# Nanobody substitutions against an Alcaligenes GIY-YIG nuclease family protein

The target is a GIY-YIG nuclease family protein from Alcaligenes, possibly a single domain of it. The binding site combines helical surfaces with neighbouring loops, including the C-terminal tail.

Target sequence: MMVTYIYVYKLNNDCYYVGQTASPYKRYAQHEKGEGAVWTRLHGGAVLVECNRRVVKNKEEADAAENIKTLQLMQRYGWKNVRGGWFCNVDEVLTEKGLRHHKVFDLVSTPSKMQSAPPRL

Starting nanobody: QVQLQESGGGLVQPGGSLRLSCAASGSLSIFYALGWYRQAPGKQRELVAAIFDNGSTKYADSVKGRFTISRDNAKNTVYLQMNSLKPEDTAVYYCTALRKIGLPYYWGQGTQVTVSS

Here is the predicted structure of the unmutated complex.
């Protein structure tokens, strides 16, 4: 068993970054110094809006938690505005390619207004 | 390995209803997304509906208001209720599941739905 933290920064331009860390205090300091992910430096204005402690079996489960949070935010805020996990390339073309490689693009790319509710019957 | 078994397809008149079922070989809790794709002759596969681990749902515009996806965790089963069926809904319908760890995507064998015009 290991402990990891899945964290979310809200950035300028309604963009978001999802990361994981074993050491939230150390990682927070890195972001404040501009030593964090390229996406966070590109947009700036980073504010920590979530930090969730997770107990997981191994690194694969930790990576899954980071990836799932990333996909959840992509569904909510638009995939072009979110980076994290395996989908952390700042280049939009490469991020789309990664989403298509994992066959998740259809799940996060639709501009549907019905993200959390079933349609009327 | 996860197995998905579809049932409930068939021939129906326009305006009719069908309910598709998809039984998974294990717990649904390992999946981030469960759903249905369809492929009509000569067309690419398209996402029809998805249900996510947080309970939210997503539908293709062409089926909104007519189709409803749901899940029964106790039975490890996903359903697609299809109402007001049209000839353009004629396709093979595939149950799909996306596992959280590693993001592997599983597909069933498909079930034929035919809406006679």

Numbering runs sequentially along each chain, without an antibody scheme. All structures and binding effects described here were computed, not measured.

Initially, the nanobody's CDR3 residue L103 sat against a largely hydrophobic target patch of L71, W86, F87 and H102. Y32 in CDR1 lay on target I68 and L71 and hydrogen-bonded to Q75. In CDR2, F52 covered target Q75 and L107, while K58 hydrogen-bonded to D106, L107 and T110.

Each design was made from, and compared with, the best one so far, called the reference. Substitutions always refer to the nanobody.

## T57→G/Y105→L

This pair was predicted to be damaging. In CDR2, T57 had grazed target Q115, whereas glycine made no lasting contact. In CDR3, leucine kept the tyrosine's contact with target K103. The nanobody shifted, losing hydrogen bonds from Y32 to target Q75 and from K58 to target T110, which may have outweighed a new one from D53 to target Q72.

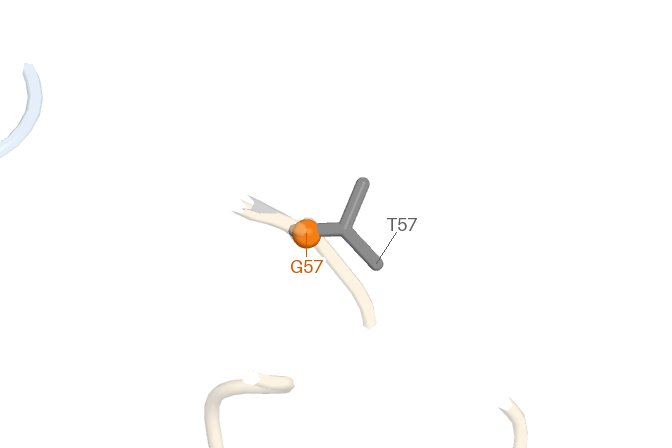
T57→G with the old binder overlaid on the new pose, the old side chain gray and the new residue orange; target residues, blue in close-ups, are too distant to appear. Only one of the repeated predictions is pictured each time, with dashes for its possible hydrogen bonds; the text follows the consensus of the predictions, so the two can differ.

## T57→L/I101→S

The prediction for these substitutions was damaging. L57 lay against target Q115 and formed a backbone-to-backbone hydrogen bond with K113, but in CDR3, serine gave up the isoleucine's packing against target E60 and E61. The pose moved, and Y37, L98 and K100 lost their holds on target D106, V104 and I68, respectively. Gains near the tail apparently did not compensate.

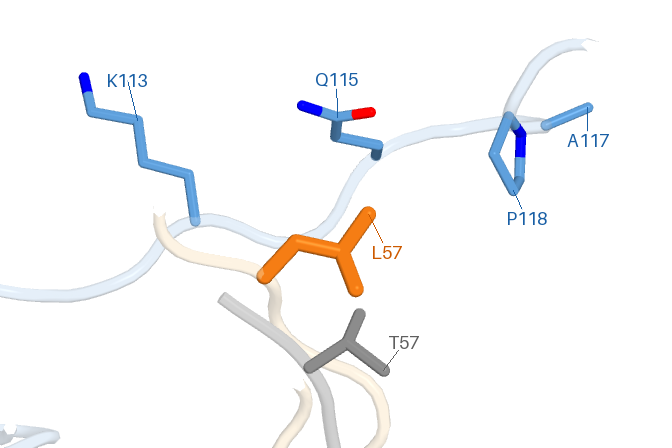
T57→L with target K113, Q115, A117 and P118.

## I101→S/Y105→L

Together, these were predicted to be advantageous, and the design became the reference. S101 only brushed target A64 and A65, while L105 reached target V104 as well as K103, a plausible fit between aliphatic side chains. As the nanobody resettled, framework Y37 traded its hydrogen bond to target D106 for one to the K103 backbone, and the L47 backbone bonded to D106. Both substitutions had already appeared in damaging designs, so their value probably depended on the accompanying changes.

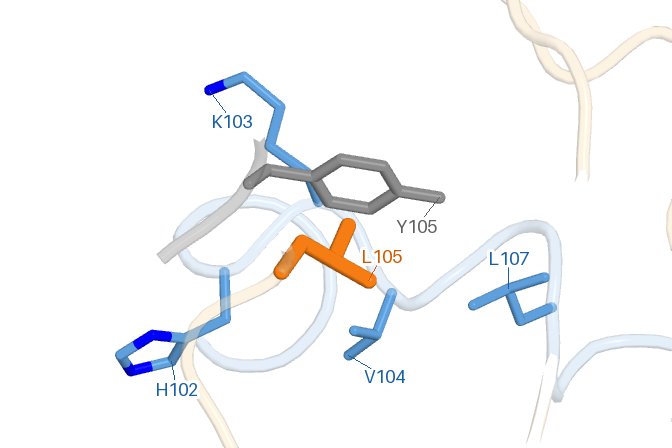
Y105→L with target H102, K103, V104 and L107.

## K100→A/G102→R

These CDR3 substitutions were predicted to be severely damaging. Both positions made only glancing contacts around target A64 and I68, before and after. The L47 backbone lost its hydrogen bond to target D106, but the contacts hardly explain so large a drop. Glycine allows backbone angles that arginine disfavors, so loop strain is one possibility.

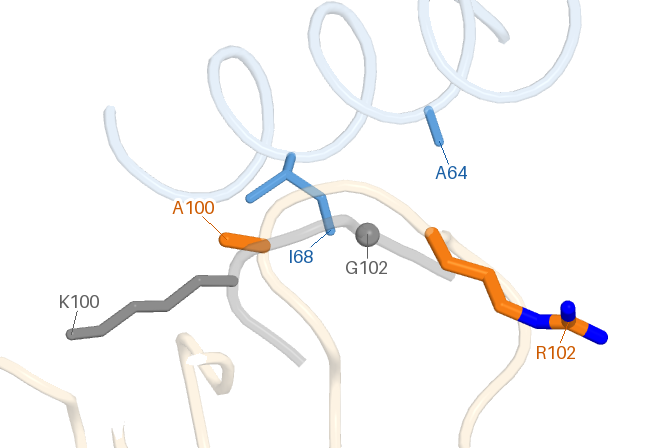
K100→A and G102→R with target A64 and I68.

## L103→K/L105→I

This design was predicted to be severely damaging, and no reliable complex emerged. The nanobody's L103 had occupied the target's L71/W86/F87/H102 patch, where a lysine charge would be costly to bury. That seems the likelier cause, although the β-branched isoleucine may also have fitted poorly against target K103 and V104.

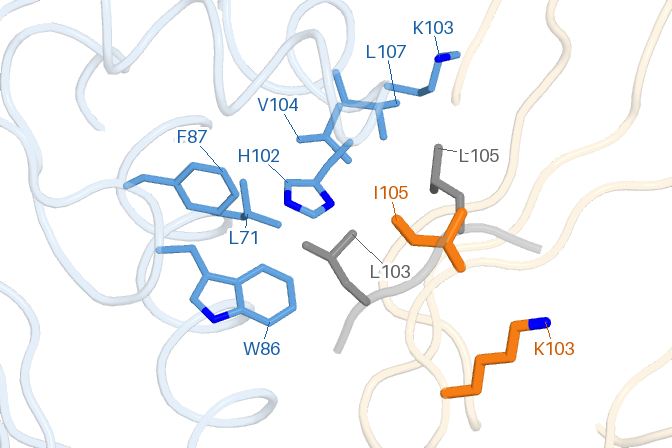
L103→K and L105→I overlaid on the earlier pose, with target L71, W86, F87, H102, K103 and V104.

## T57→S/G102→H

Here the predicted effect was damaging. Serine preserved the reference's backbone hydrogen bond between position 57 and target K113. The histidine skimmed target A64, where glycine had skimmed both A64 and I68. So little changed that the contacts leave the result unexplained, although a preference for glycine at 102 would fit.

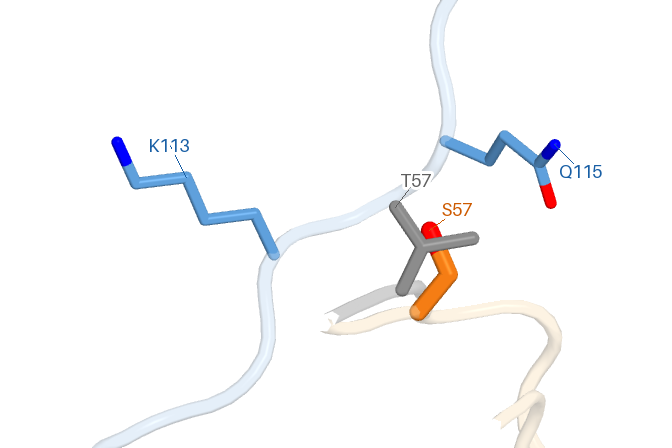
T57→S with target K113 and Q115.

## Y32→D/G55→K/T57→S/R99→Y

The combination was predicted to be severely damaging, leaving the binding mode unresolved. Y32 had rested on target I68 and Q72, and aspartate replaced its broad ring with a short, charged group. That was a plausible liability, but G55 near target Q115, T57 beside K113 and R99 near I68 all changed too.

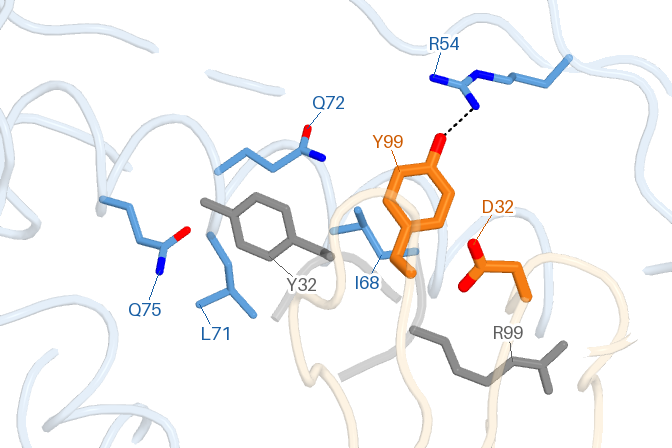
R99→Y and Y32→D with target R54, I68, L71, Q72 and Q75.

## Y32→F/T57→L/K100→A/L103→F

These four substitutions were predicted to be advantageous and were carried forward as the new reference. F103 kept the leucine's target partners and added V104, suggesting that a larger, aromatic side chain filled the patch more fully. F32 lay across target L71, Q72 and Q75, where tyrosine had met I68 and Q72. L57 lost the backbone bond to target K113, and A100 remained peripheral.

Elsewhere, nanobody D53 and N54 gained hydrogen bonds to target Q72 and Q75, and F52 regained its contact with L107, while some tail contacts disappeared. No substitution can be credited alone.

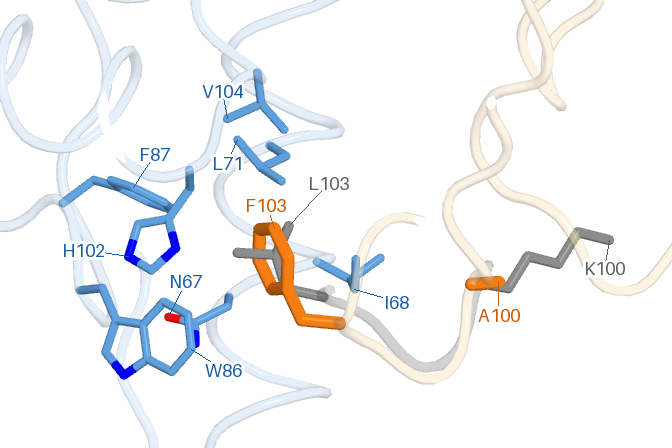
L103→F and K100→A with target I68, L71, W86, F87, H102 and V104.

## F32→Q/S56→V/K58→R/L98→V

This set was predicted to be severely damaging, with no dependable placement on the target. Glutamine removed the ring lying on target L71, Q72 and Q75, and V56 lacked the hydroxyl that had bonded to Q75. Arginine kept the charge of K58 but changed the geometry available for bonding to target D106, S109 and T110. V98 shortened a side chain that had reached target I68. Any of these could have contributed.

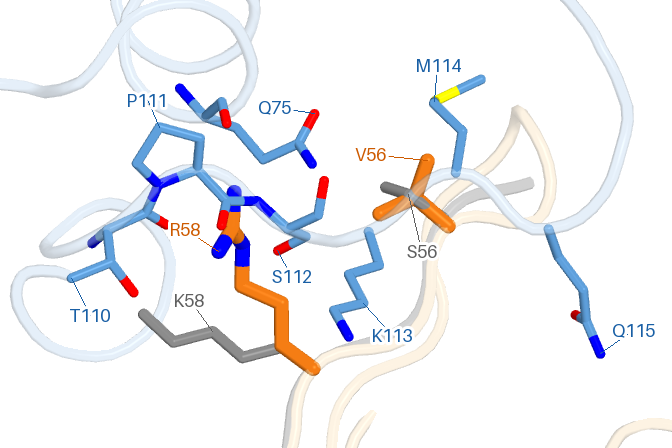
K58→R and S56→V overlaid on the earlier pose, with target Q75, T110, S112 and Q115.

## F52→P/L57→R/R99→K/G102→V

Predicted to be severely damaging, this design gave no trustworthy complex. F52 had bridged target Q75 and L107, and proline both removed that ring and constrained the CDR2 backbone. The other three positions had made only light contacts, although valine might also have restricted the CDR3 loop.

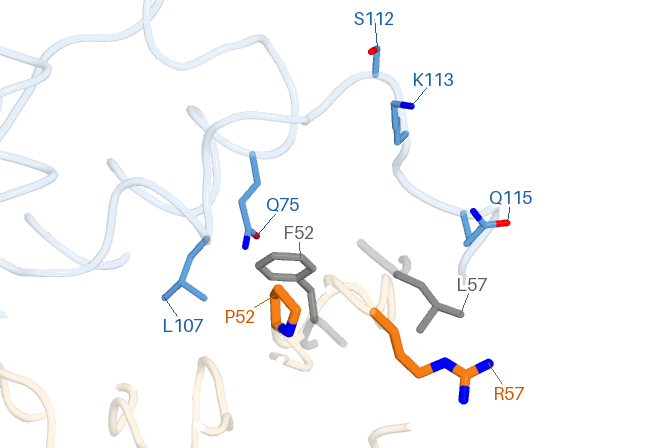
F52→P and L57→R with target Q75, L107, S112, K113 and Q115.

## D53→S/F103→E

The pair was predicted to be severely damaging, and the pose became uncertain. Glutamate introduced a negative charge where F103 had met the target's hydrophobic patch. With the earlier lysine, this suggested that the patch rejects either charge. However, the shorter S53 may also have lost the aspartate's hydrogen bond to target Q72.

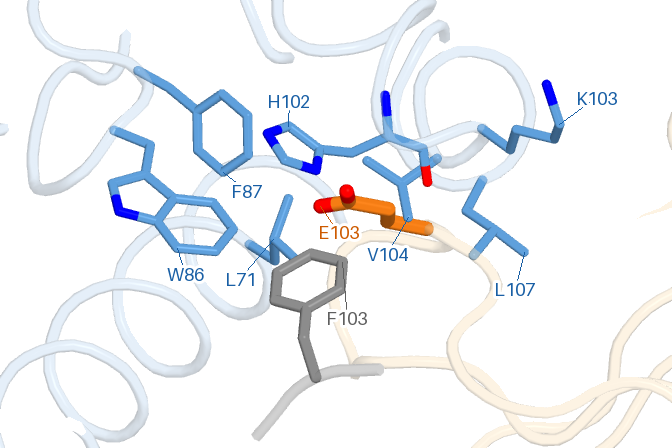
F103→E overlaid on the earlier pose, with target L71, W86, F87, H102 and V104.

## N54→M/K58→Y

These CDR2 substitutions were predicted to be severely damaging and yielded no credible binding mode. Methionine could not reproduce the asparagine's hydrogen bond to target Q75. Tyrosine lacked the flexible reach and ammonium group with which K58 had engaged the target's D106 backbone, S109 and T110. Two polar anchors were therefore probably lost together.

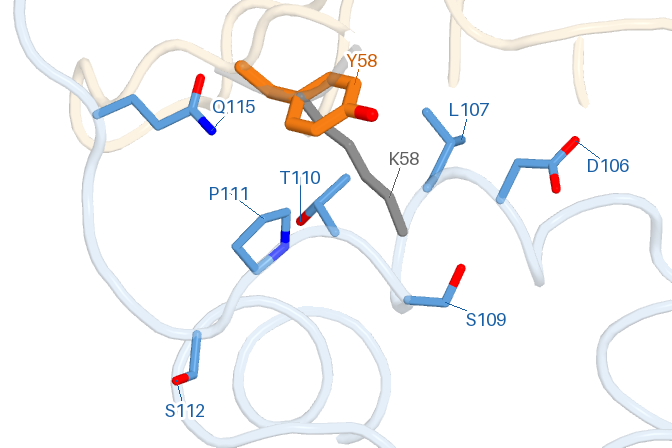
K58→Y with target D106, L107, S109, T110 and S112.

## L57→T/A100→K/S101→I/F103→L

Restoring these starting residues was predicted to be damaging. T57 recovered hydrogen bonding to target K113, while K100 and I101 touched the target only lightly. L103 stayed in the hydrophobic patch but no longer reached target V104. Nanobody F32 also lost target L71, and the hydrogen bonds from L47 to target D106 and from D53 to target Q72 disappeared. These central contacts seemed to matter more than a better grip on the tail.

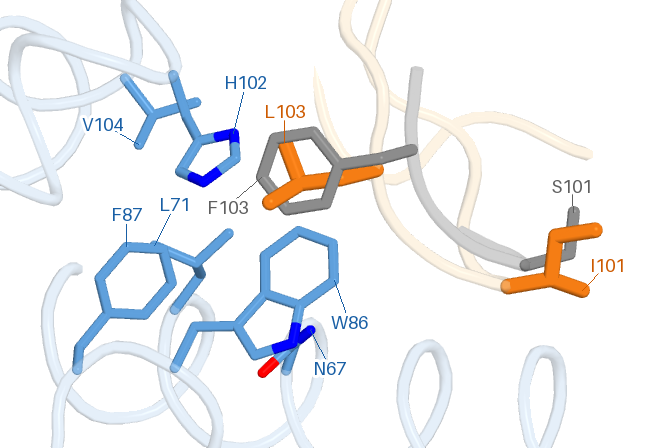
F103→L and S101→I with target N67, L71, W86, F87, H102 and V104.

## S56→I/R99→S

The predicted outcome was severely damaging, with no well-defined complex. S56 had hydrogen-bonded to target Q75, and isoleucine put nonpolar bulk in place of its hydroxyl. R99 had only grazed target I68, though it may have supported the CDR3 conformation, so the cause remained ambiguous.

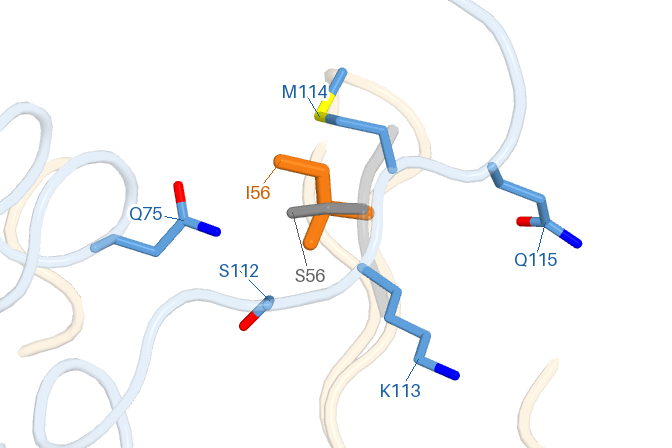
S56→I overlaid on the earlier pose, with target Q75, S112, K113, M114 and Q115.

## D53→E/N54→G/G102→P/L105→I

This combination was predicted to be severely damaging and could not be placed reliably. Glutamate lengthened the side chain that had bonded to target Q72, and glycine removed one that had bonded to Q75. In CDR3, proline replaced a flexible glycine, and isoleucine reshaped the contact with target K103. Both loops may have been disturbed.

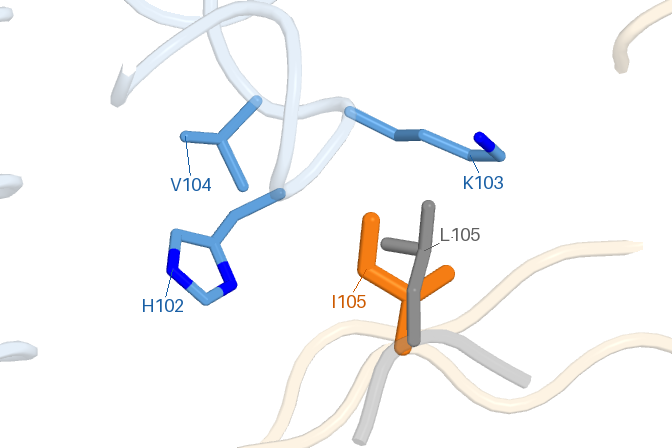
L105→I with target H102, K103 and V104.

## F52→H/S101→D

These substitutions were predicted to be severely damaging, and the modelled pose was unreliable. Histidine offered a smaller, more polar ring than phenylalanine against target Q75 and L107. Aspartate added charge where S101 had brushed the nonpolar target residues A64 and I68. Either mismatch could have been responsible.

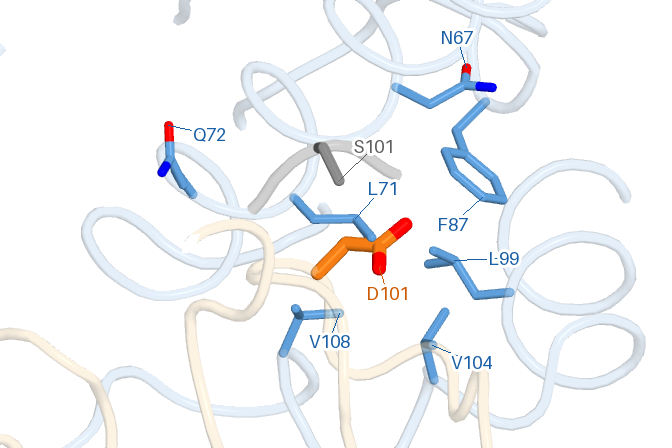
S101→D overlaid on the earlier pose, with target N67, L71, Q72, F87, L99, V104 and V108.

## The resulting nanobody

The best design carried Y32→F/T57→L/K100→A/I101→S/L103→F/Y105→L. It was predicted to be far better than the start, with a confidently modelled interface.

Final sequence: QVQLQESGGGLVQPGGSLRLSCAASGSLSIFFALGWYRQAPGKQRELVAAIFDNGSLKYADSVKGRFTISRDNAKNTVYLQMNSLKPEDTAVYYCTALRASGFPLYWGQGTQVTVSS

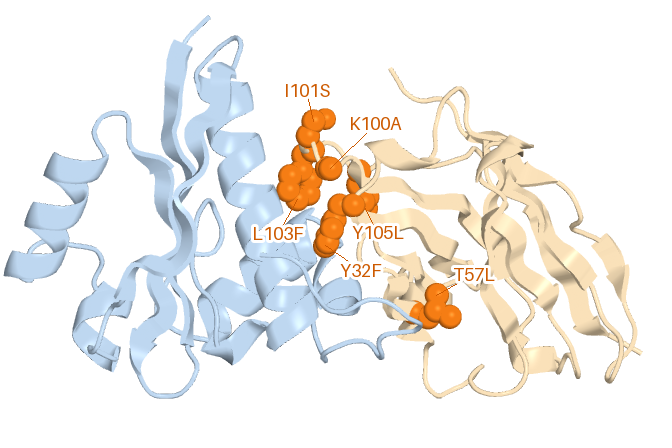
The whole final complex, with the target pale blue, the nanobody pale orange and side chains that differ from the start as orange spheres.

## What this target wants from a binder

The predictions favor a large hydrophobic side chain at nanobody position 103, with phenylalanine covering target L71, W86, F87, H102 and V104. They also favor aromatic rings at 32 and 52, against the target's L71/Q72/Q75 surface and Q75/L107, respectively. Leucines at 98 and 105 add contacts with target I68 and K103.

Around that core, the favored CDR2 is polar: D53 bonds to target Q72, N54 and S56 to Q75, and K58 to the D106 backbone, S109 and T110. Framework Y37 and L47 hold the target's K103–L107 stretch. Positions 57, 100 and 101 contribute little direct contact.

The predictions argue against charge at 103, loss of the phenyl rings at 32 or 52, replacement of the CDR2 hydrogen-bonding residues, and substitution of G102. Because every design changed several residues, these remain inferred preferences rather than isolated effects.